Designing a minibinder against a bacterial vancomycin resistance protein

The target, a bacterial vancomycin resistance protein: MLSDRVSGVRFARQQQAPSFSFTCKKHQSLLRRKLGSSDPQLQENKIINLRIPSIDGLLIRPGETFSFWNRVGKTTKEKGYVEGLLLSQGEVRTGVGGGLCQLANLLFWMALHTPLEIVERHHHQFDPFPDDQRVLPFGSGASVFYNYVDLRLYNPTKQTFQLRVNLTDKHLKGAIYTDREWPLSYHLEERNHKFMRRGRKNYRRNEIWRLVIDKTTGKRTREELAIRNFSEVKYTLEEVPPTGPDYSG

The starting binder, 70 residues in three helices: NDEDEEEQKEIDKKILMEVYETLSDYAAKGQFKEMVEYAKKAIDNAKTEDNQLAISQALDHLFYLASLSQ

Here is the predicted structure of the unmutated complex.
Amino acid sequence: MLSDRVSGVRFARQQQAPSFSFTCKKHQSLLRRKLGSSDPQLQENKIINLRIPSIDGLLIRPGETFSFWNRVGKTTKEKGYVEGLLLSQGEVRTGVGGGLCQLANLLFWMALHTPLEIVERHHHQFDPFPDDQRVLPFGSGASVFYNYVDLRLYNPTKQTFQLRVNLTDKHLKGAIYTDREWPLSYHLEERNHKFMRRGRKNYRRNEIWRLVIDKTTGKRTREELAIRNFSEVKYTLEEVPPTGPDYSG
Amino acid sequence: NDEDEEEQKEIDKKILMEVYETLSDYAAKGQFKEMVEYAKKAIDNAKTEDNQLAISQALDHLFYLASLSQ
Repeated sequence: MLSDRVSGVRFARQQQAPSFSFTCKKHQSLLRRKLGSSDPQLQENKIINLRIPSIDGLLIRPGETFSFWNRVGKTTKEKGYVEGLLLSQGEVRTGVGGGLCQLANLLFWMALHTPLEIVERHHHQFDPFPDDQRVLPFGSGASVFYNYVDLRLYNPTKQTFQLRVNLTDKHLKGAIYTDREWPLSYHLEERNHKFMRRGRKNYRRNEIWRLVIDKTTGKRTREELAIRNFSEVKYTLEEVPPTGPDYSG
Repeated sequence: NDEDEEEQKEIDKKILMEVYETLSDYAAKGQFKEMVEYAKKAIDNAKTEDNQLAISQALDHLFYLASLSQ
């Protein structure tokens, strides 16, 4: 963060209430609910609602960079945030802190479907929970830790992109719009997923590839590696099935 | 000076990642009360508000990931 101010990075900061007309991507994620809790609105709405006004409508103009913490940091330094997390007393519930990573993941996943460049994203180094009905592939998110790990999206194009986010009763919703037709669309594909054993530890890897489609012809113009994920698995596996040649070194 | 500040940032980041790993271990075992108690101690020991906030974000992230596995 300090080096950014010295280097003169142009951060996206202007917001616009009306949406641009051209949709790049819409996405939504289910709001987390506390098991057995009857009070999801107090904490979920407070945390997410405090952050949404600083992001919703934000323009990422040519040559500008979106920084998650540059936009959200002010509201997360508010005195009640840390206290609210600690008062959770270990209950898994909606509204306690979940909005930050859920919001970052939404923005990251949508950005992968645009020409915005992911210039900073931190993959979660530890995989603490086994897959149980995941909607998106392993490693489809971005970790954000204030002041040390940020999500940054750079606009290398000559047109402007606009972030939209809102809450409903059940979903965090987002969209990315742009000010004129973008000629390409992007589809994401997981490849080369496998579990690996190295000594007494288990690891998991995959790749997320972008399939770039010309909208006029419907033809795939290129494929590109977008993300390479590698995490230590913290849960117990009875067997680590091979998914390809063993390259353990 | 700037060199000392950069060195302290790297030390703080290493500490944060160690805290996050310990929290992840608790989370993988379903020991969420122990996870929060450990986080409380880590926050109490953190020397800056920025570090306290970063540990809180680590806890937040693990609660979110837990919700996805339900």

Helix 3 of the binder runs through the middle of the site, meeting target residues W69, Y81, the G97 to Q102 stretch and H124. Helix 1 lies along the target's aromatic loop residues F126, F129, F145 and Y148 and reaches K234, while helix 2 touches target L86 and V92. Nothing here has been made or assayed, so all structures and effects on binding are predictions. Each step mutates the baseline, meaning the best design so far.

Step 1. A27D scores below the baseline. The alanine, in helix 1, sits against the ring of target F129, and with aspartate there the binder has no reliably predicted placement. A carboxylate pressed against an aromatic face would give up water for little return, which is the likely trouble.

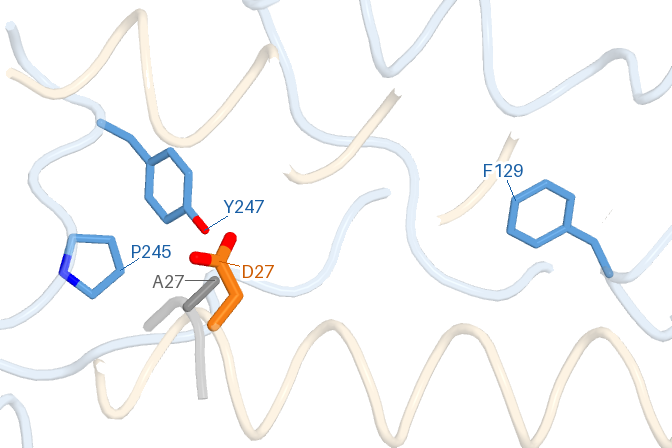
A27D beside target F129, P245 and Y247, with the old side chain gray, the new one orange and target residues blue. Only one of the repeated predictions is pictured each time, with dashes for its possible hydrogen bonds; the text follows the consensus of the predictions, so the two can differ.

Step 2. Q57H with Q70E gives a large predicted gain, and the pair becomes the baseline. In helix 3, Q57 lay against target W69, Y81 and F145. The histidine keeps W69 and F145, adds L100 and Y146, and hydrogen bonds to T76 and the Y146 backbone. A flat ring with polar nitrogens plausibly suits this aromatic pocket. At the binder's C-terminus, Q70 only grazed target L35, whereas E70 rests against R93. Elsewhere, binder D50 switches its salt bridge from target K77 to K74, and binder E49 takes up K77. This step alone cannot divide the credit.

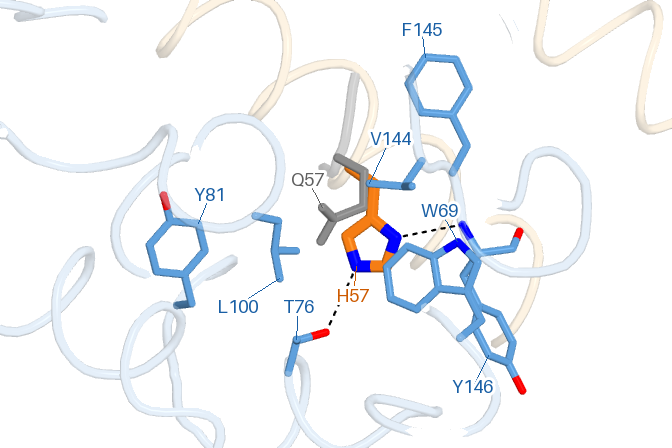
Q57H among target W69, T76, Y81, L100, F145 and Y146.

Step 3. E21W brings a large predicted loss. The helix 1 glutamate contacts target F126 and forms a salt bridge with K234, though it also lies near the like-charged E232. With tryptophan, the model cannot place the binder with confidence. Losing the salt bridge and adding bulk probably outweigh any relief from repulsion.

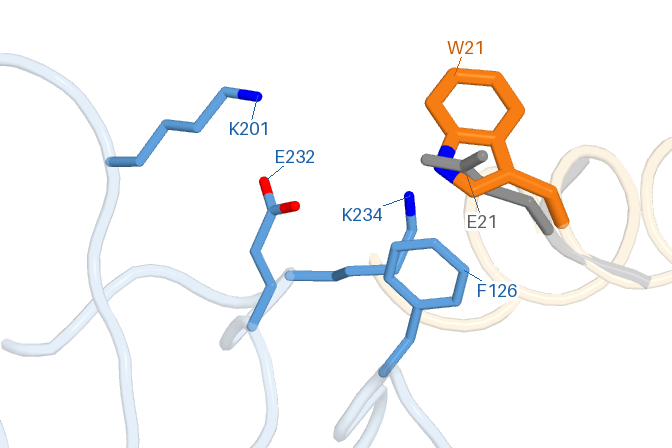
E21W with target F126, K201, E232 and K234.

Step 4. Together, Y20F and L62Q score below the baseline. In helix 1, phenylalanine lies against target F126 and F145 just as tyrosine did. Position 62, in helix 3, only brushes target P128 and F129 with either side chain. Binder A58 loses touch with target F145, and binder D60 drops its bond to the target G99 backbone. The mutated residues' own contacts do not explain the result, and neither can be singled out.

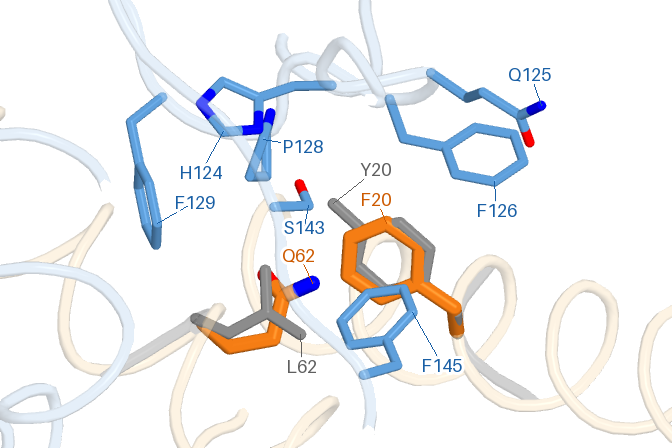
Y20F and L62Q near target F126, P128, F129 and F145.

Step 5. With D60N, the design falls far below the baseline. This helix 3 aspartate hydrogen bonds to target Y81 and to the backbone of G98, G99, L100 and C101. Asparagine is almost the same size, yet makes none of those bonds and only skims the region. The target backbone here leads into a helix, where exposed NH groups typically welcome a negative charge, so a neutral amide is probably a poor substitute.

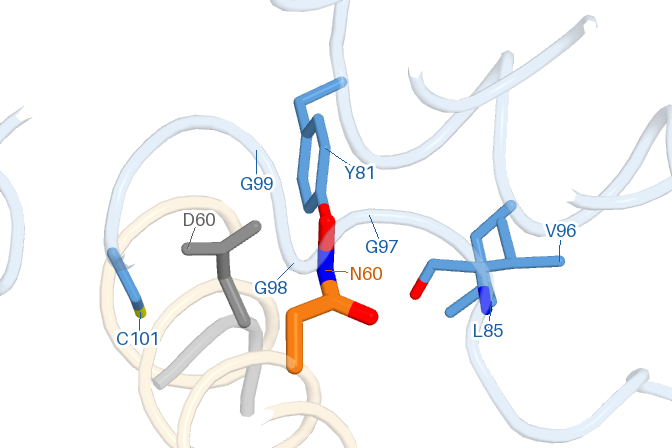
D60N with target Y81, G97, G98, G99 and C101.

Step 6. F63A is a predicted loss. From helix 3, the phenylalanine covers target L85, S88, G90 and G97, while alanine reaches only G97. Glycines leave room for a broad ring to approach the backbone, and a methyl group presumably leaves that surface uncovered.

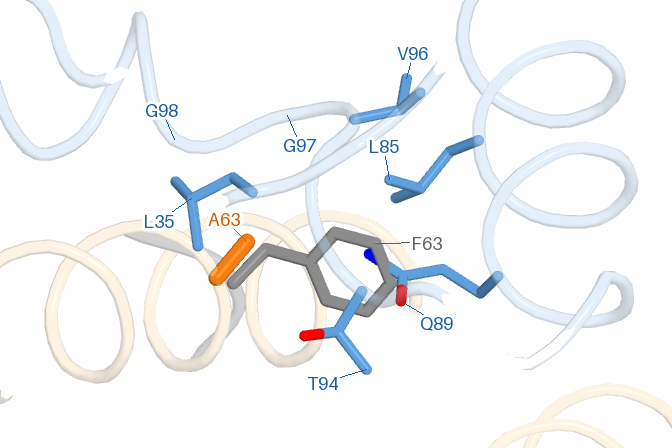
F63A near target L85, Q89, V96 and G97.

Step 7. L16I with L68Y scores level with the baseline and is not kept. In helix 1, isoleucine retains leucine's contact with target Y148 but loses F145. In helix 3, L68 hardly reached target R32 and D132, whereas tyrosine lies against L30 and R32 and hydrogen bonds to the L30 backbone. The two effects may cancel, or both may be small.

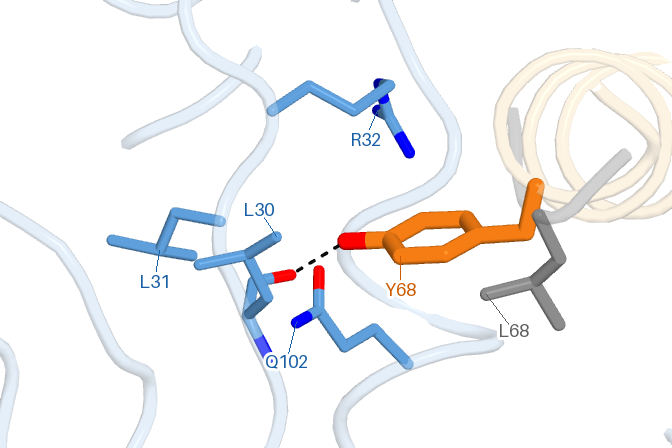
L68Y beside target L30, L31, R32 and Q102.

Step 8. Y64N lands below the baseline. The helix 3 tyrosine spans target G98, C101 and Q102, and the shorter asparagine falls short of Q102. Nearby, binder H61 loses its hydrogen bond to target H124 and its contact with S143. The ring may both fill space and steady this part of the helix on the target.

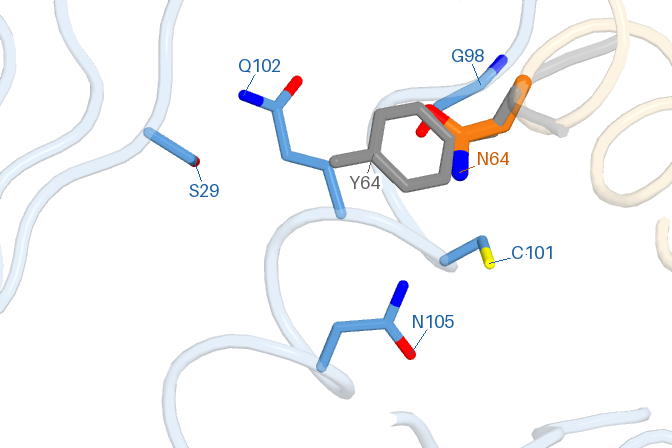
Y64N with target G98, C101, Q102 and N105.

Step 9. K9L combined with D60N produces a large predicted loss. Before the change, K9 in helix 1 rests on target Y148 and D60 holds Y81 and the G98 to C101 backbone. Afterward, no dependable arrangement of the complex emerges. D60N was very costly by itself in step 5, so this says little about leucine at position 9.

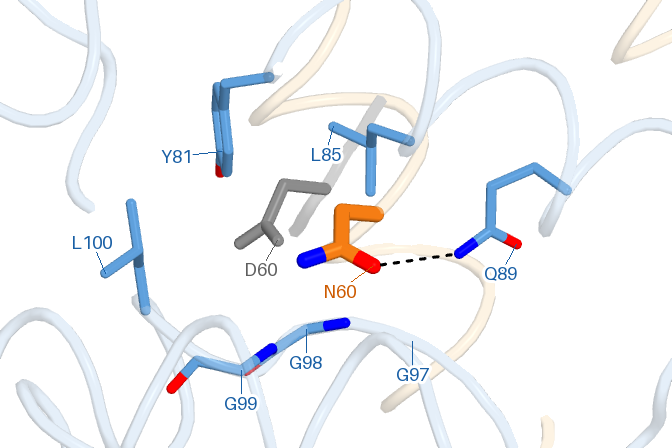
D60N near target Y81, L85, G98, G99 and L100.

Step 10. K13R leaves the prediction essentially unchanged, and lysine stays. Both side chains reach from helix 1 to target Y148. Each offers a long aliphatic stem and a positive tip, which probably makes them interchangeable against this ring.

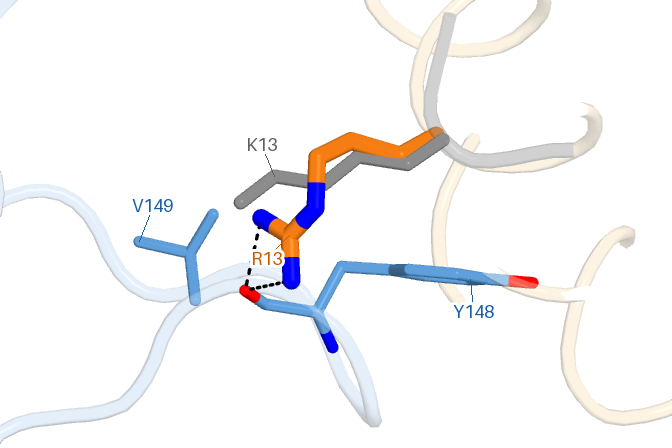
K13R beside target Y148 and V149.

Step 11. The pair L59Y and A66I scores far below the baseline. Both sit in helix 3, where L59 is at the fringe of target L85 and L86, and A66 fits against V92 and F129. The variant's position on the target is uncertain. Each mutation adds bulk, so crowding is a reasonable guess, but either could be responsible.

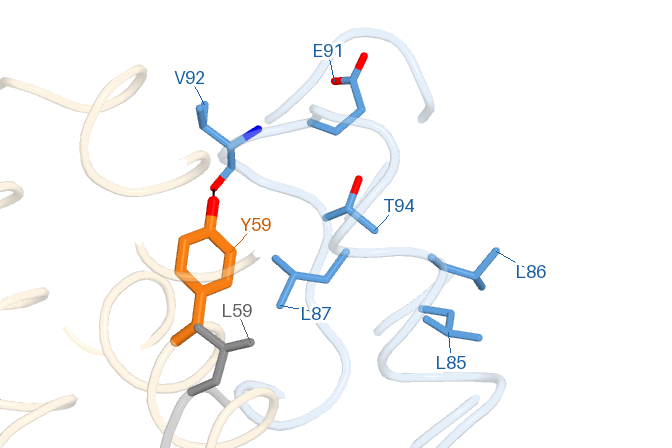
L59Y near target L85, L86, L87 and V92.

Step 12. S67F yields a predicted gain and joins the baseline. Near the end of helix 3, serine touched target R32 and hydrogen bonded to it through the binder backbone. Phenylalanine lies against both R32 and L30, and the backbone of binder F63 now takes the bond to R32. Binder H61 also trades its bond to target H124 for one to the V144 backbone. The benefit likely comes from the ring covering leucine and arginine surface that serine was too small to reach.

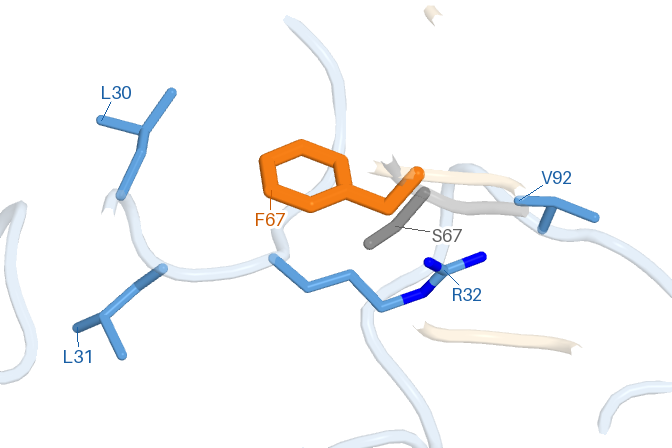
S67F with target L30, L31, R32 and V92.

Step 13. K40L drops the design far below the baseline. The helix 2 lysine lies against target L86, but leucine keeps no consistent contact with the target. Its binder neighbors let go too, F32 from target G90 and V36 from L86. Lysine's long stem may provide reach that a branched leucine lacks, so a more hydrophobic residue does not guarantee better packing.

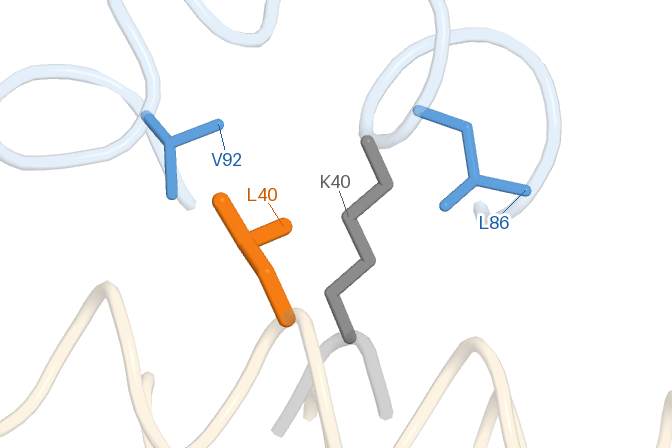
K40L beside target L86 and V92.

Step 14. H57Q, which restores the starting residue, is a large predicted loss. Glutamine still touches target W69, Y81 and F145 and even bonds to the Y146 backbone, but it lacks histidine's packing against L100 and Y146. Binder D50 returns from target K74 to K77, and helix 2 loses contacts with target G90 and L86. This isolates histidine as an important contributor and suggests that the ring's fit matters more than that hydrogen bond.

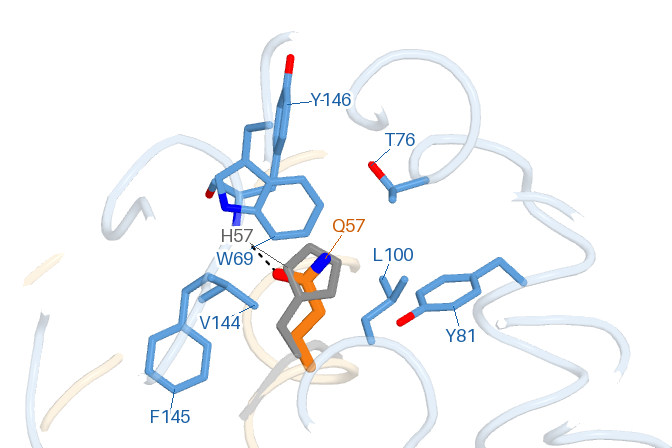
H57Q among target W69, Y81, L100, F145 and Y146.

Step 15. D12F with E49M scores far below the baseline. D12, in helix 1, contacts target Y148, while E49, in helix 3, is by now only at the edge of K74. The model finds no trustworthy way to dock the variant. Both mutations replace an acid with a hydrophobic side chain, but the contacts do not reveal which one hurts, or why.

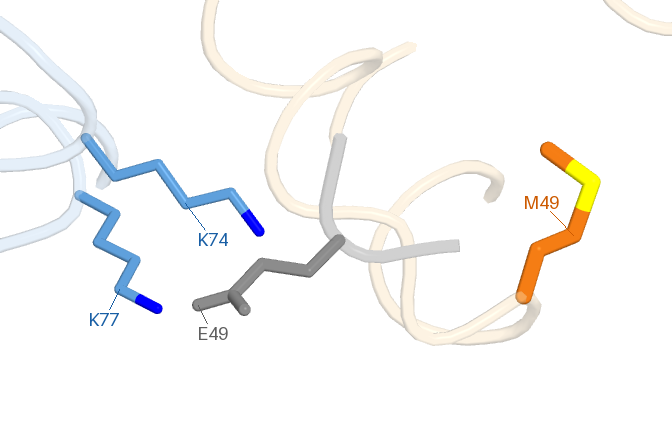
E49M near target K74 and K77, with the variant overlaid on the earlier design's pose.

Step 16. H61E scores above the baseline and is carried forward. The helix 3 histidine contacted target C101, H124, S143, V144 and F145, with a hydrogen bond to the V144 backbone. Glutamate keeps the packing against C101, H124 and F145 and hydrogen bonds to H124 and S143 instead. A carboxylate can accept bonds from both a histidine and a serine, which probably suits this polar spot better. The gain comes even though binder M17 leaves target F145 and binder H57 leaves Y81.

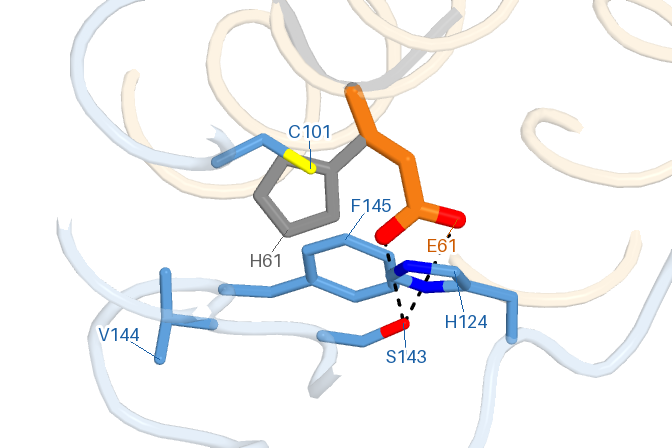
H61E with target C101, H124, S143, V144 and F145.

The best design carries Q57H, H61E, S67F and Q70E. It scores far above the start, and its interface is predicted with confidence.

Its sequence: NDEDEEEQKEIDKKILMEVYETLSDYAAKGQFKEMVEYAKKAIDNAKTEDNQLAISHALDELFYLAFLSE

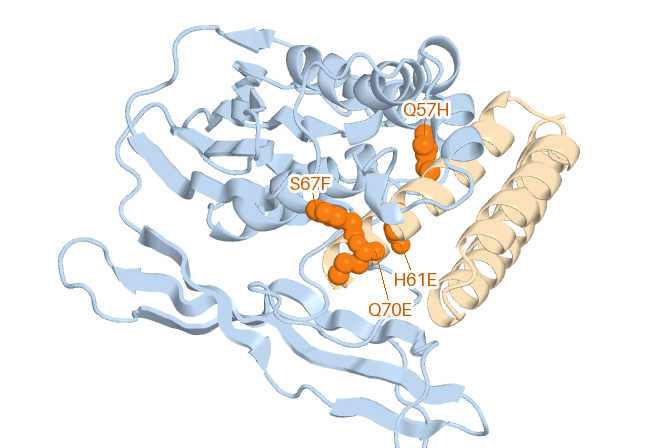
The final complex, with the target pale blue, the binder pale orange and the side chains that differ from the start as orange spheres.

The predictions favor a binder whose third helix carries the interface with well-placed polar groups and rings. They call for histidine at 57 in the target's W69, L100, F145 and Y146 pocket, aspartate at 60 against Y81 and the G98 to C101 backbone, and glutamate at 61 facing H124 and S143. Aromatic side chains are preferred at 63 over the target's L85 and G97 surface, at 64 against C101 and Q102, and at 67 against L30 and R32. Binder E70 touches target R93, but its contribution is never isolated.

On the flanks, the models favor keeping a small alanine at 27 against target F129, glutamate at 21 paired with K234, and lysine at 40 reaching L86. Position 13 accepts lysine or arginine. The changes to avoid are neutralizing binder D60, shrinking the rings of helix 3, putting an acid at 27, and replacing E21 or K40 with a hydrophobic residue. Added bulk at 59 and 66, and hydrophobic replacements at 12 and 49, also fare poorly, though only as pairs.